# An antibody Fv against a Dehalococcoidia DUF192 protein

The surface covered by this antibody consisted of short stretches of strand, the loops around them and the edge of a helix. It belonged to a DUF192 domain-containing protein from a Dehalococcoidia bacterium, and the sequence used may be one domain of that protein. All structures and changes in binding described here were computed rather than measured.

Target sequence: MSLKGHAFVLEIAATPAERARGLMHRESLAENAGMLFVFPQESHLNFWMKNTLISLDILYMDSAGVVVDIQTMVPQPGVPDSELRHYPSAAPAQYALEINAGLAESLGFAVGNQAYFR

Starting Fv: VH: QVQLVQSGAEVKKPGSSVKVSCKASGGTFRYSAISWVRQAPGQGLEWMGGIITIFGTTNYAQKFQGRVTITADESTSTAYMELSSLRSEDTAVYYCARKEFEGGISILGVFFNLDIWGQGTTVTVSS VL: QSALTQPASVSASPGQSITISCTGTSSEVGNLNYASWYQQHPGKAPKLLIFDVSNRPSGVSHRFSGSKSGNTASLTISGLQAEDEADYYCSSHTRKSLGVFGTGTKVTVL

Structure prediction before any mutation:
Amino acid sequence: MSLKGHAFVLEIAATPAERARGLMHRESLAENAGMLFVFPQESHLNFWMKNTLISLDILYMDSAGVVVDIQTMVPQPGVPDSELRHYPSAAPAQYALEINAGLAESLGFAVGNQAYFR
Amino acid sequence: QVQLVQSGAEVKKPGSSVKVSCKASGGTFRYSAISWVRQAPGQGLEWMGGIITIFGTTNYAQKFQGRVTITADESTSTAYMELSSLRSEDTAVYYCARKEFEGGISILGVFFNLDIWGQGTTVTVSS
Amino acid sequence: QSALTQPASVSASPGQSITISCTGTSSEVGNLNYASWYQQHPGKAPKLLIFDVSNRPSGVSHRFSGSKSGNTASLTISGLQAEDEADYYCSSHTRKSLGVFGTGTKVTVL
Repeated sequence: MSLKGHAFVLEIAATPAERARGLMHRESLAENAGMLFVFPQESHLNFWMKNTLISLDILYMDSAGVVVDIQTMVPQPGVPDSELRHYPSAAPAQYALEINAGLAESLGFAVGNQAYFR
Repeated sequence: QVQLVQSGAEVKKPGSSVKVSCKASGGTFRYSAISWVRQAPGQGLEWMGGIITIFGTTNYAQKFQGRVTITADESTSTAYMELSSLRSEDTAVYYCARKEFEGGISILGVFFNLDIWGQGTTVTVSS
Repeated sequence: QSALTQPASVSASPGQSITISCTGTSSEVGNLNYASWYQQHPGKAPKLLIFDVSNRPSGVSHRFSGSKSGNTASLTISGLQAEDEADYYCSSHTRKSLGVFGTGTKVTVL
């Protein structure tokens, strides 16, 4: 996948179990690595940082691969599920990209950017 | 422990309205959806509509569009369903049911992946 | 009229397996990617058995399993027991309604 000329090597989370697990328990992520979450259809999505040890940027993308929302998510060690912060998408999305926190800003990613999944 | 407690049974005349409350305790009300589902005597379950509490957005089944209003009050963790222009066919048990949001989900499924149910409220419409 | 059709009843003896179908019968229903199943005993609120086609909530017996193929979701109850006698409903969404229930299936244990 590429975005603004920057290529990423992504793990794919396409089943409910894979999406729920996400990047849980990962201690690091390579600079050009990430996870692409794929949903069956476009809707508002919801993410959290349960059992997630590294800070992440999340980029929500619509069915055409256009970025519709970007957020930075931080670990919450020791926080019970009922108190975890949620990061719902600001608009309907069919994809979510998780990458190391800070990359969206440093690489100039913004709402309206077109992702290419090849 | 998450619970939904509904208001008590009601007897109503045709043409009137009913408003049923659904108070949530435990879990998070803000990051959840509340659905309203009814069941007439001897009949199946019928989804009426629901609300996503953080957005205040509603979706109603076409059959009830224009007669049903669903609201939520975050300060009291209470959802409400109001059904107007009651008829004898509206005699049923009315349930509220909830889905708490989790990570890595589509909010699309929150109106029919209902993991916690209220005890039901019997509404009888008779002259 | 429900967009999701189930058989009206199914019966079997203890220890047998049964499968309940849930078929989307209109253009309003997609591929049932988020189908759910509920069990309801008389006089009780429904209980969620299966969500997202095949996932069991905590505390639900592994005897219940879900699957789908095209516009049909299926609930399988293996090792049928007397307490499985209940009404069963599938649920999903349509293009116009974010919730809909199937017509319901009464399961009788002989």

Numbering runs sequentially along each chain. Antibody residues are marked VH or VL, and residues without that mark belong to the target.

In the starting model, the VH CDR-H3 loop lay along the target, making backbone hydrogen bonds with His44 and Asn46. VH Tyr31 rested on His86, while VL touched Pro16, Pro40 and Gln41. This design served as the first lead, and each mutant was built on the current lead and compared with it.

## VH Phe101Gln/Ile107Leu

Both swaps fell in CDR-H3. VH Phe101 had rested against Asn46, and VH Ile107 had touched His44 and Leu45 while pairing its backbone with His44. The mutant was predicted to bind much less strongly.

No reliable pose emerged. Losing an aromatic ring or a β-branched side chain, which favors an extended backbone, could have unsettled the loop, but the two effects could not be separated.

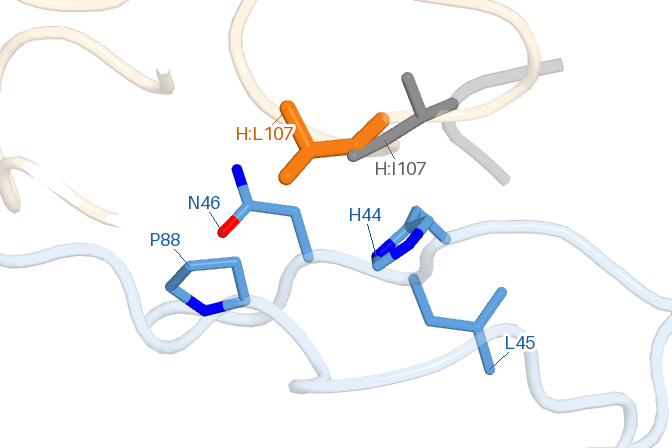
VH Ile107Leu beside His44, Leu45, Asn46 and Pro88, with the old side chain gray, the new one orange and target residues blue. The close-ups each come from a single predicted structure, whose polar contacts are dashed; only those that persist from model to model count as bonds in the text.

## VH Ile52Asn

VH Ile52, in CDR-H2, had no lasting contact with the target. What the swap to asparagine produced was far weaker predicted binding.

The model could not place this mutant with confidence, and the contacts did not explain why. The isoleucine may have supported neighboring loops in a way that a polar amide could not.

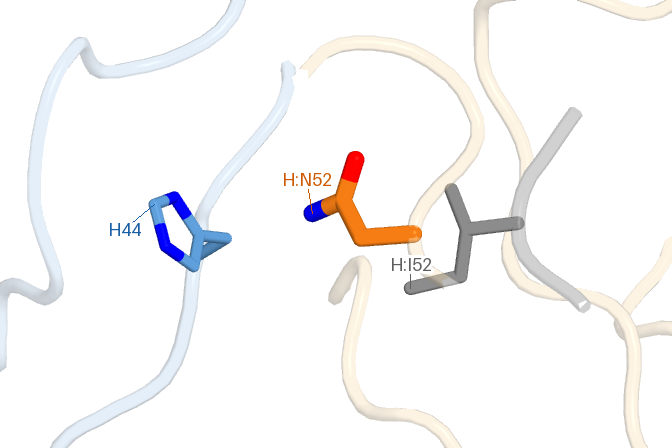
VH Ile52Asn, shown with the target's His44.

## VH Gly103Val

VH Gly103, in CDR-H3, only grazed Ala20, Asn46, Phe47 and Trp48. As a result of the swap to valine, computed affinity decreased sharply.

The complex had no dependable pose. With four target residues so close, there may have been little room for a branched side chain.

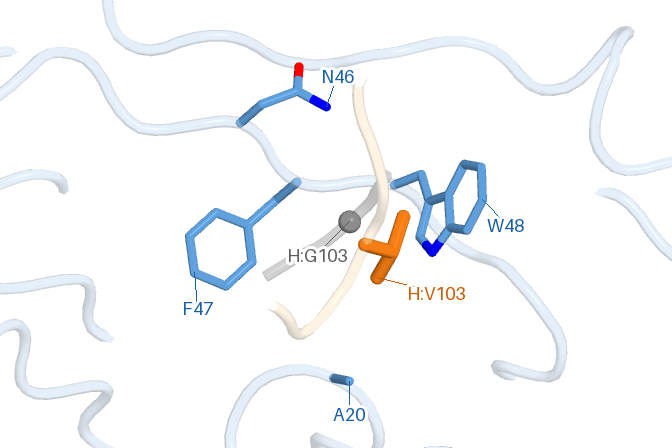
VH Gly103Val laid onto the earlier design's pose, among Ala20, Asn46, Phe47 and Trp48.

## VH Gly104Val/Ile107Ala

This pair changed two backbone partners of the target: VH Gly104, bonded to Asn46, and VH Ile107, bonded to His44 and nestled against His44 and Leu45. The predicted outcome for binding was a steep decline.

The binder's position was left uncertain. Added bulk at the first site and lost packing at the second were both plausible causes.

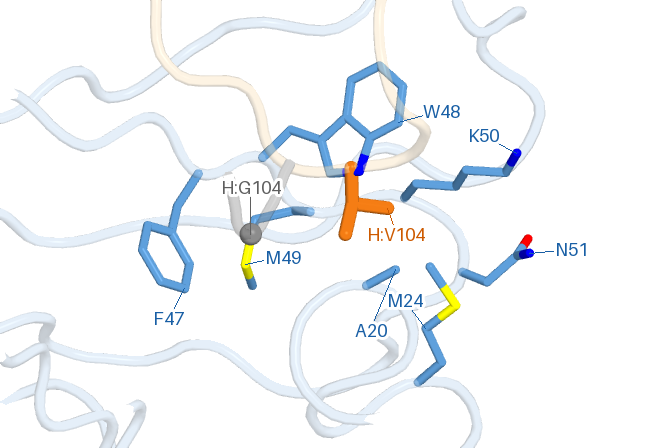
VH Gly104Val laid onto the earlier design's pose, near Ala20, Met24 and Phe47 through Asn51.

## VH Gly103Thr

Threonine replaced the glycine that brushed Ala20 and Asn46 through Trp48. Predicted affinity for this mutant went far down.

Again there was no trustworthy pose. Threonine resembles valine in shape but carries a hydroxyl, so the obstacle was probably size or backbone geometry rather than polarity.

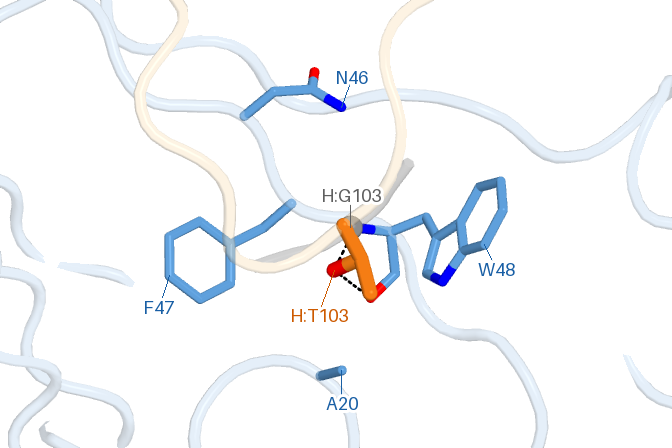
VH Gly103Thr with Ala20, Asn46, Phe47 and Trp48.

## VH Ile105Met

VH Ile105 met the target through a backbone hydrogen bond with Asn46. The methionine mutant was predicted to bind much more strongly, and it became the current lead.

VH Met105 kept that bond, while VH Ile107 lost its contact with Leu45, so the contacts did not account for the gain. A long, flexible hydrophobic side chain may have fitted near Phe39 more easily than a branched one.

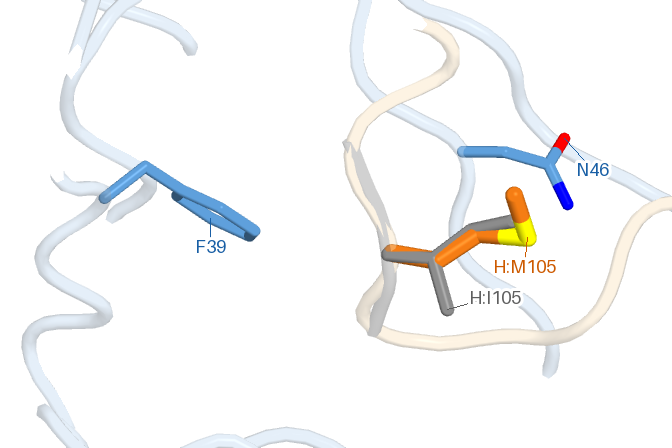
VH Ile105Met beside Phe39 and Asn46.

## VH Gly104Ser

In the new lead, VH Gly104 still paired its backbone with Asn46. Serine there produced weaker modelled binding.

It retained the pairing, hydrogen-bonded to the backbone of Arg19 and pressed against Arg19 and Phe47. However, VH Ser106 came away from Phe39. Making room for the side chain probably disturbed the loop more than the added contacts repaid.

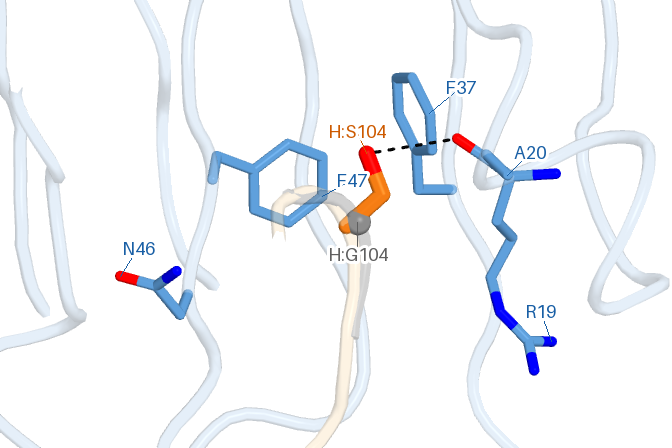
VH Gly104Ser among Arg19, Ala20, Phe37, Asn46 and Phe47.

## VH Gly103Ala

Alanine added a single methyl group to VH Gly103, which had lain lightly against Ala20, Asn46, Phe47 and Trp48. As a result, predicted affinity fell a long way.

No convincing pose was found. Since alanine, threonine and valine all fared alike, the position probably needed either glycine's minimal size or a backbone conformation that other residues adopt poorly.

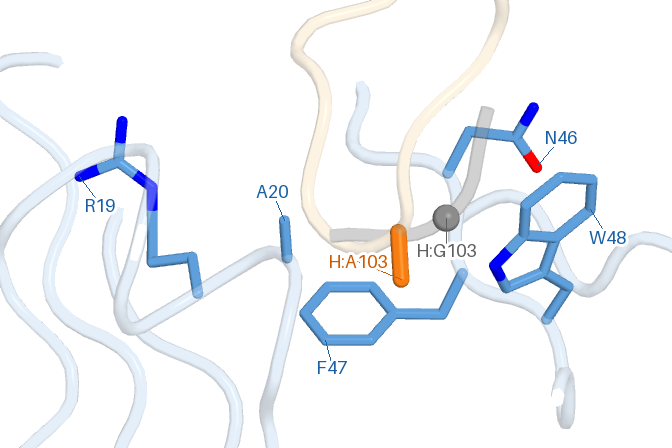
VH Gly103Ala with Arg19, Ala20, Asn46, Phe47 and Trp48.

## VH Gly104Val

Here valine alone replaced VH Gly104, the backbone partner of Asn46. The computed outcome for binding was a large decline.

The valine leaned on Arg19 and Phe47, but its backbone bond to Asn46 was gone. VH Glu102 also lost its bond to Asn46 and its contact with Trp48. In CDR-H2, VH Ile54 gained contact with Pro88, and VH Phe55 with Pro88 and Ser89. The bulk seemed to pry CDR-H3 off the strand, and the peripheral gains did not compensate.

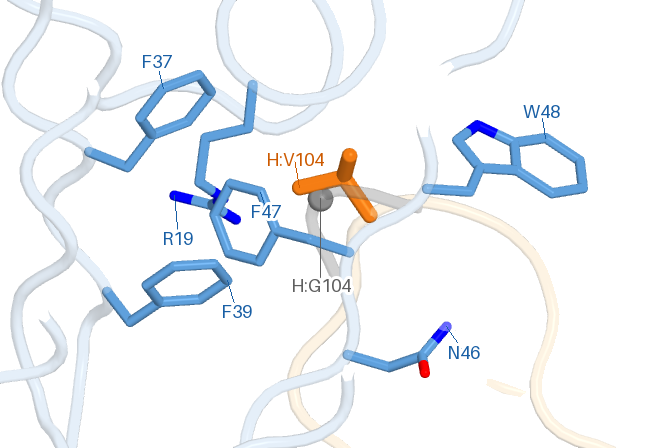
VH Gly104Val among Arg19, Phe37, Phe39, Asn46, Phe47 and Trp48.

## VH Lys99Arg/Met105Gly

VH Lys99, at the base of CDR-H3, made no consistent target contact, whereas VH Met105 was bonded through its backbone to Asn46. Predicted affinity for the double mutant dropped steeply.

The arginine stayed clear of the target and the glycine kept the bond, but VH Glu102 left Trp48 and VH Ser106 left Phe39. Removing the methionine side chain may have loosened the loop, although a share for the arginine could not be excluded.

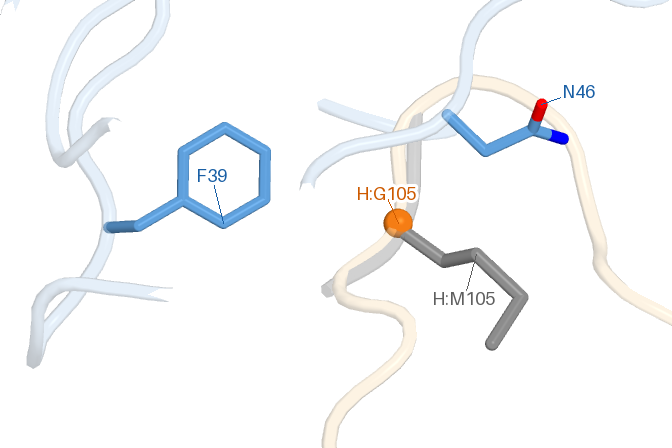
VH Met105Gly beside Phe39 and Asn46.

## VH Tyr31Ile/Ser106Gly

VH Tyr31, in CDR-H1, had sat against His86, and VH Ser106 had touched Phe39 and hydrogen-bonded to Ser43. This mutant was expected to bind far less strongly.

The model settled on no reliable arrangement. The swaps removed an aromatic ring and a hydrogen-bonding hydroxyl together, and either loss could have been responsible.

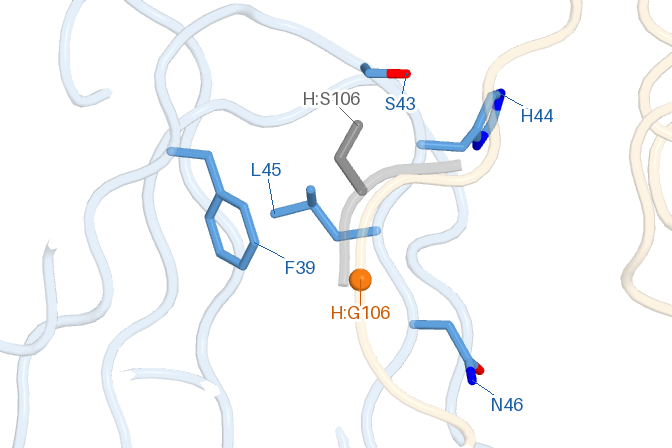
VH Ser106Gly with Phe39, Ser43, His44, Leu45 and Asn46.

## VH Met105Ser

This swap changed only VH Met105, whose backbone paired with Asn46. It produced much weaker predicted binding.

Serine kept the same bond, so the contacts offered no explanation. Methionine had now outperformed both a branched hydrophobic residue and a small polar one, suggesting that side-chain length and hydrophobicity mattered in addition to backbone pairing.

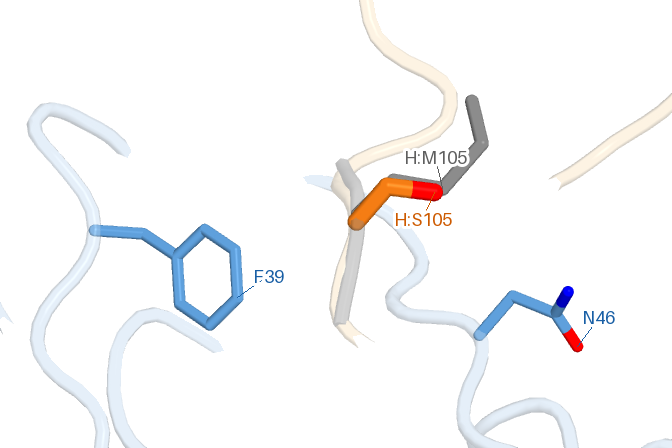
VH Met105Ser beside Phe39 and Asn46.

## VH Ile54Leu/Gly109Asp

VH Ile54, in CDR-H2, just reached Pro88, and VH Gly109, in CDR-H3, had no stable target contact. As a result of the two swaps, predicted affinity increased, and this mutant became the current lead.

The leucine still only skimmed Pro88, and the aspartate formed no steady contact. Instead, VH Phe101 gained packing against Leu45 and backbone hydrogen bonds to Asn46 and His86, while VH Glu102 gave up its bond to Asn46. The benefit was probably an indirect reseating of CDR-H3, and neither swap could be credited alone.

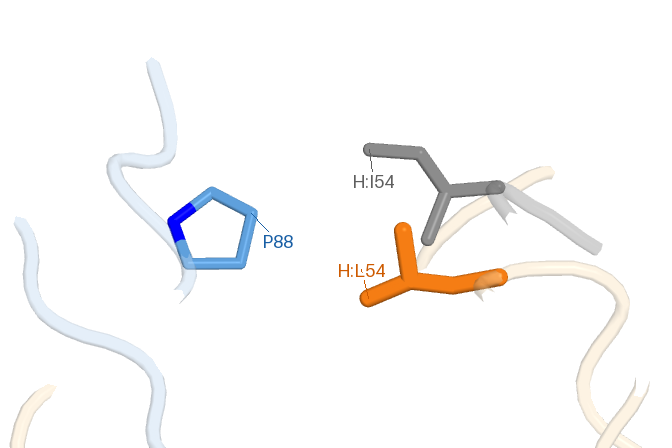
VH Ile54Leu beside Pro88.

## VH Gly104Ser in the VH Leu54/Asp109 background

Serine again replaced VH Gly104, which remained backbone-bonded to Asn46 in the current lead. The modelled outcome for binding was a severe decline.

The pose shifted. The serine bonded to the backbone of Arg19, and its own backbone paired with Ala20 and Trp48 instead of Asn46. VH Phe101 lost its Leu45 contact and both backbone bonds, settling against Trp48 and His86, and VL Tyr34 gained contact with Pro40. The loop apparently could not house the serine while keeping its alignment on the strand.

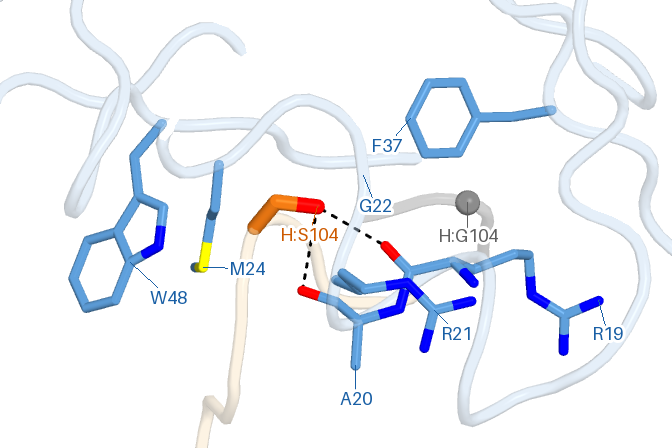
VH Gly104Ser with the old binder laid onto the new pose, near Arg19 through Gly22, Met24, Phe37 and Trp48.

## VH Gly104Ala

Alanine was the smallest possible addition to VH Gly104 and its backbone link with Asn46. Predicted affinity for this mutant went down.

The link survived, and the methyl group touched Arg19, Phe37 and Phe47. VH Glu102 regained its bond to Asn46 and VH Ile107 its contact with Leu45, but VH Phe101 lost Leu45 and its bonds to Asn46 and His86. As with serine and valine, filling this space seemed to cost better interactions elsewhere.

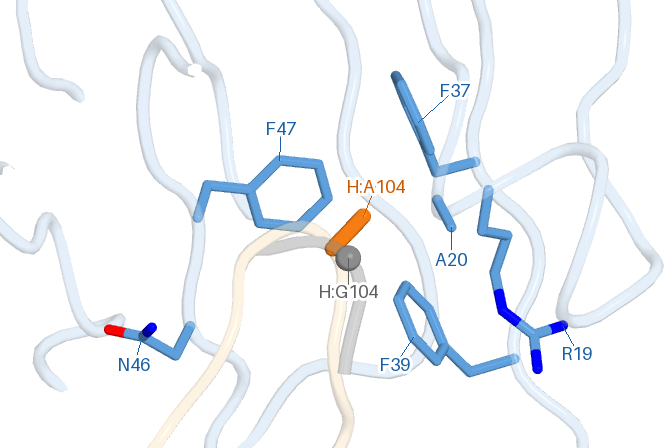
VH Gly104Ala among Arg19, Ala20, Phe37, Phe39, Asn46 and Phe47.

## The resulting design

The best design overall carried VH Ile54Leu/Ile105Met/Gly109Asp. It was predicted to bind far better than the starting Fv, and its interface was modelled with confidence.

Final Fv: VH: QVQLVQSGAEVKKPGSSVKVSCKASGGTFRYSAISWVRQAPGQGLEWMGGIITLFGTTNYAQKFQGRVTITADESTSTAYMELSSLRSEDTAVYYCARKEFEGGMSILDVFFNLDIWGQGTTVTVSS VL: QSALTQPASVSASPGQSITISCTGTSSEVGNLNYASWYQQHPGKAPKLLIFDVSNRPSGVSHRFSGSKSGNTASLTISGLQAEDEADYYCSSHTRKSLGVFGTGTKVTVL

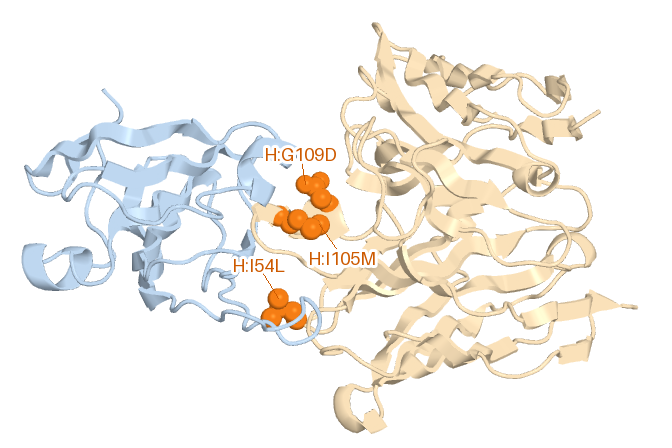
The whole final complex, with the target pale blue, the binder pale orange and the side chains that differ from the start as orange spheres.

## What the predictions favored on this target

The predictions favored a CDR-H3 paired backbone to backbone with the target. Asn46 was the hub, bonding with VH Phe101, Gly104 and Met105, while His44 paired with VH Ile107. The models preferred glycine at VH 103 and 104, and a long, unbranched hydrophobic side chain at VH 105.

Around this core, aromatic residues covered the surface: VH Phe101 at Leu45, VH Tyr31 at His86 and Pro88, VH Phe55 at His44 and Pro88, and VL Tyr34 at Pro16. VH Ser106 and Glu100 supplied hydrogen bonds to Ser43 and His86, respectively, while VH Glu102 lay against Trp48 and VH Leu108 against Gln41 and Ser43. None of these was swapped alone, so their individual requirements remained unproven. VH Leu54 and Asp109 were supported only as a pair.

The predictions argued against adding side chains at VH 103 or 104, putting a small residue at VH 105, or replacing the hydrophobic VH Ile52 with asparagine. Extra contacts toward Arg19 and Phe47 never made up for disturbing the loop's fit along the strand.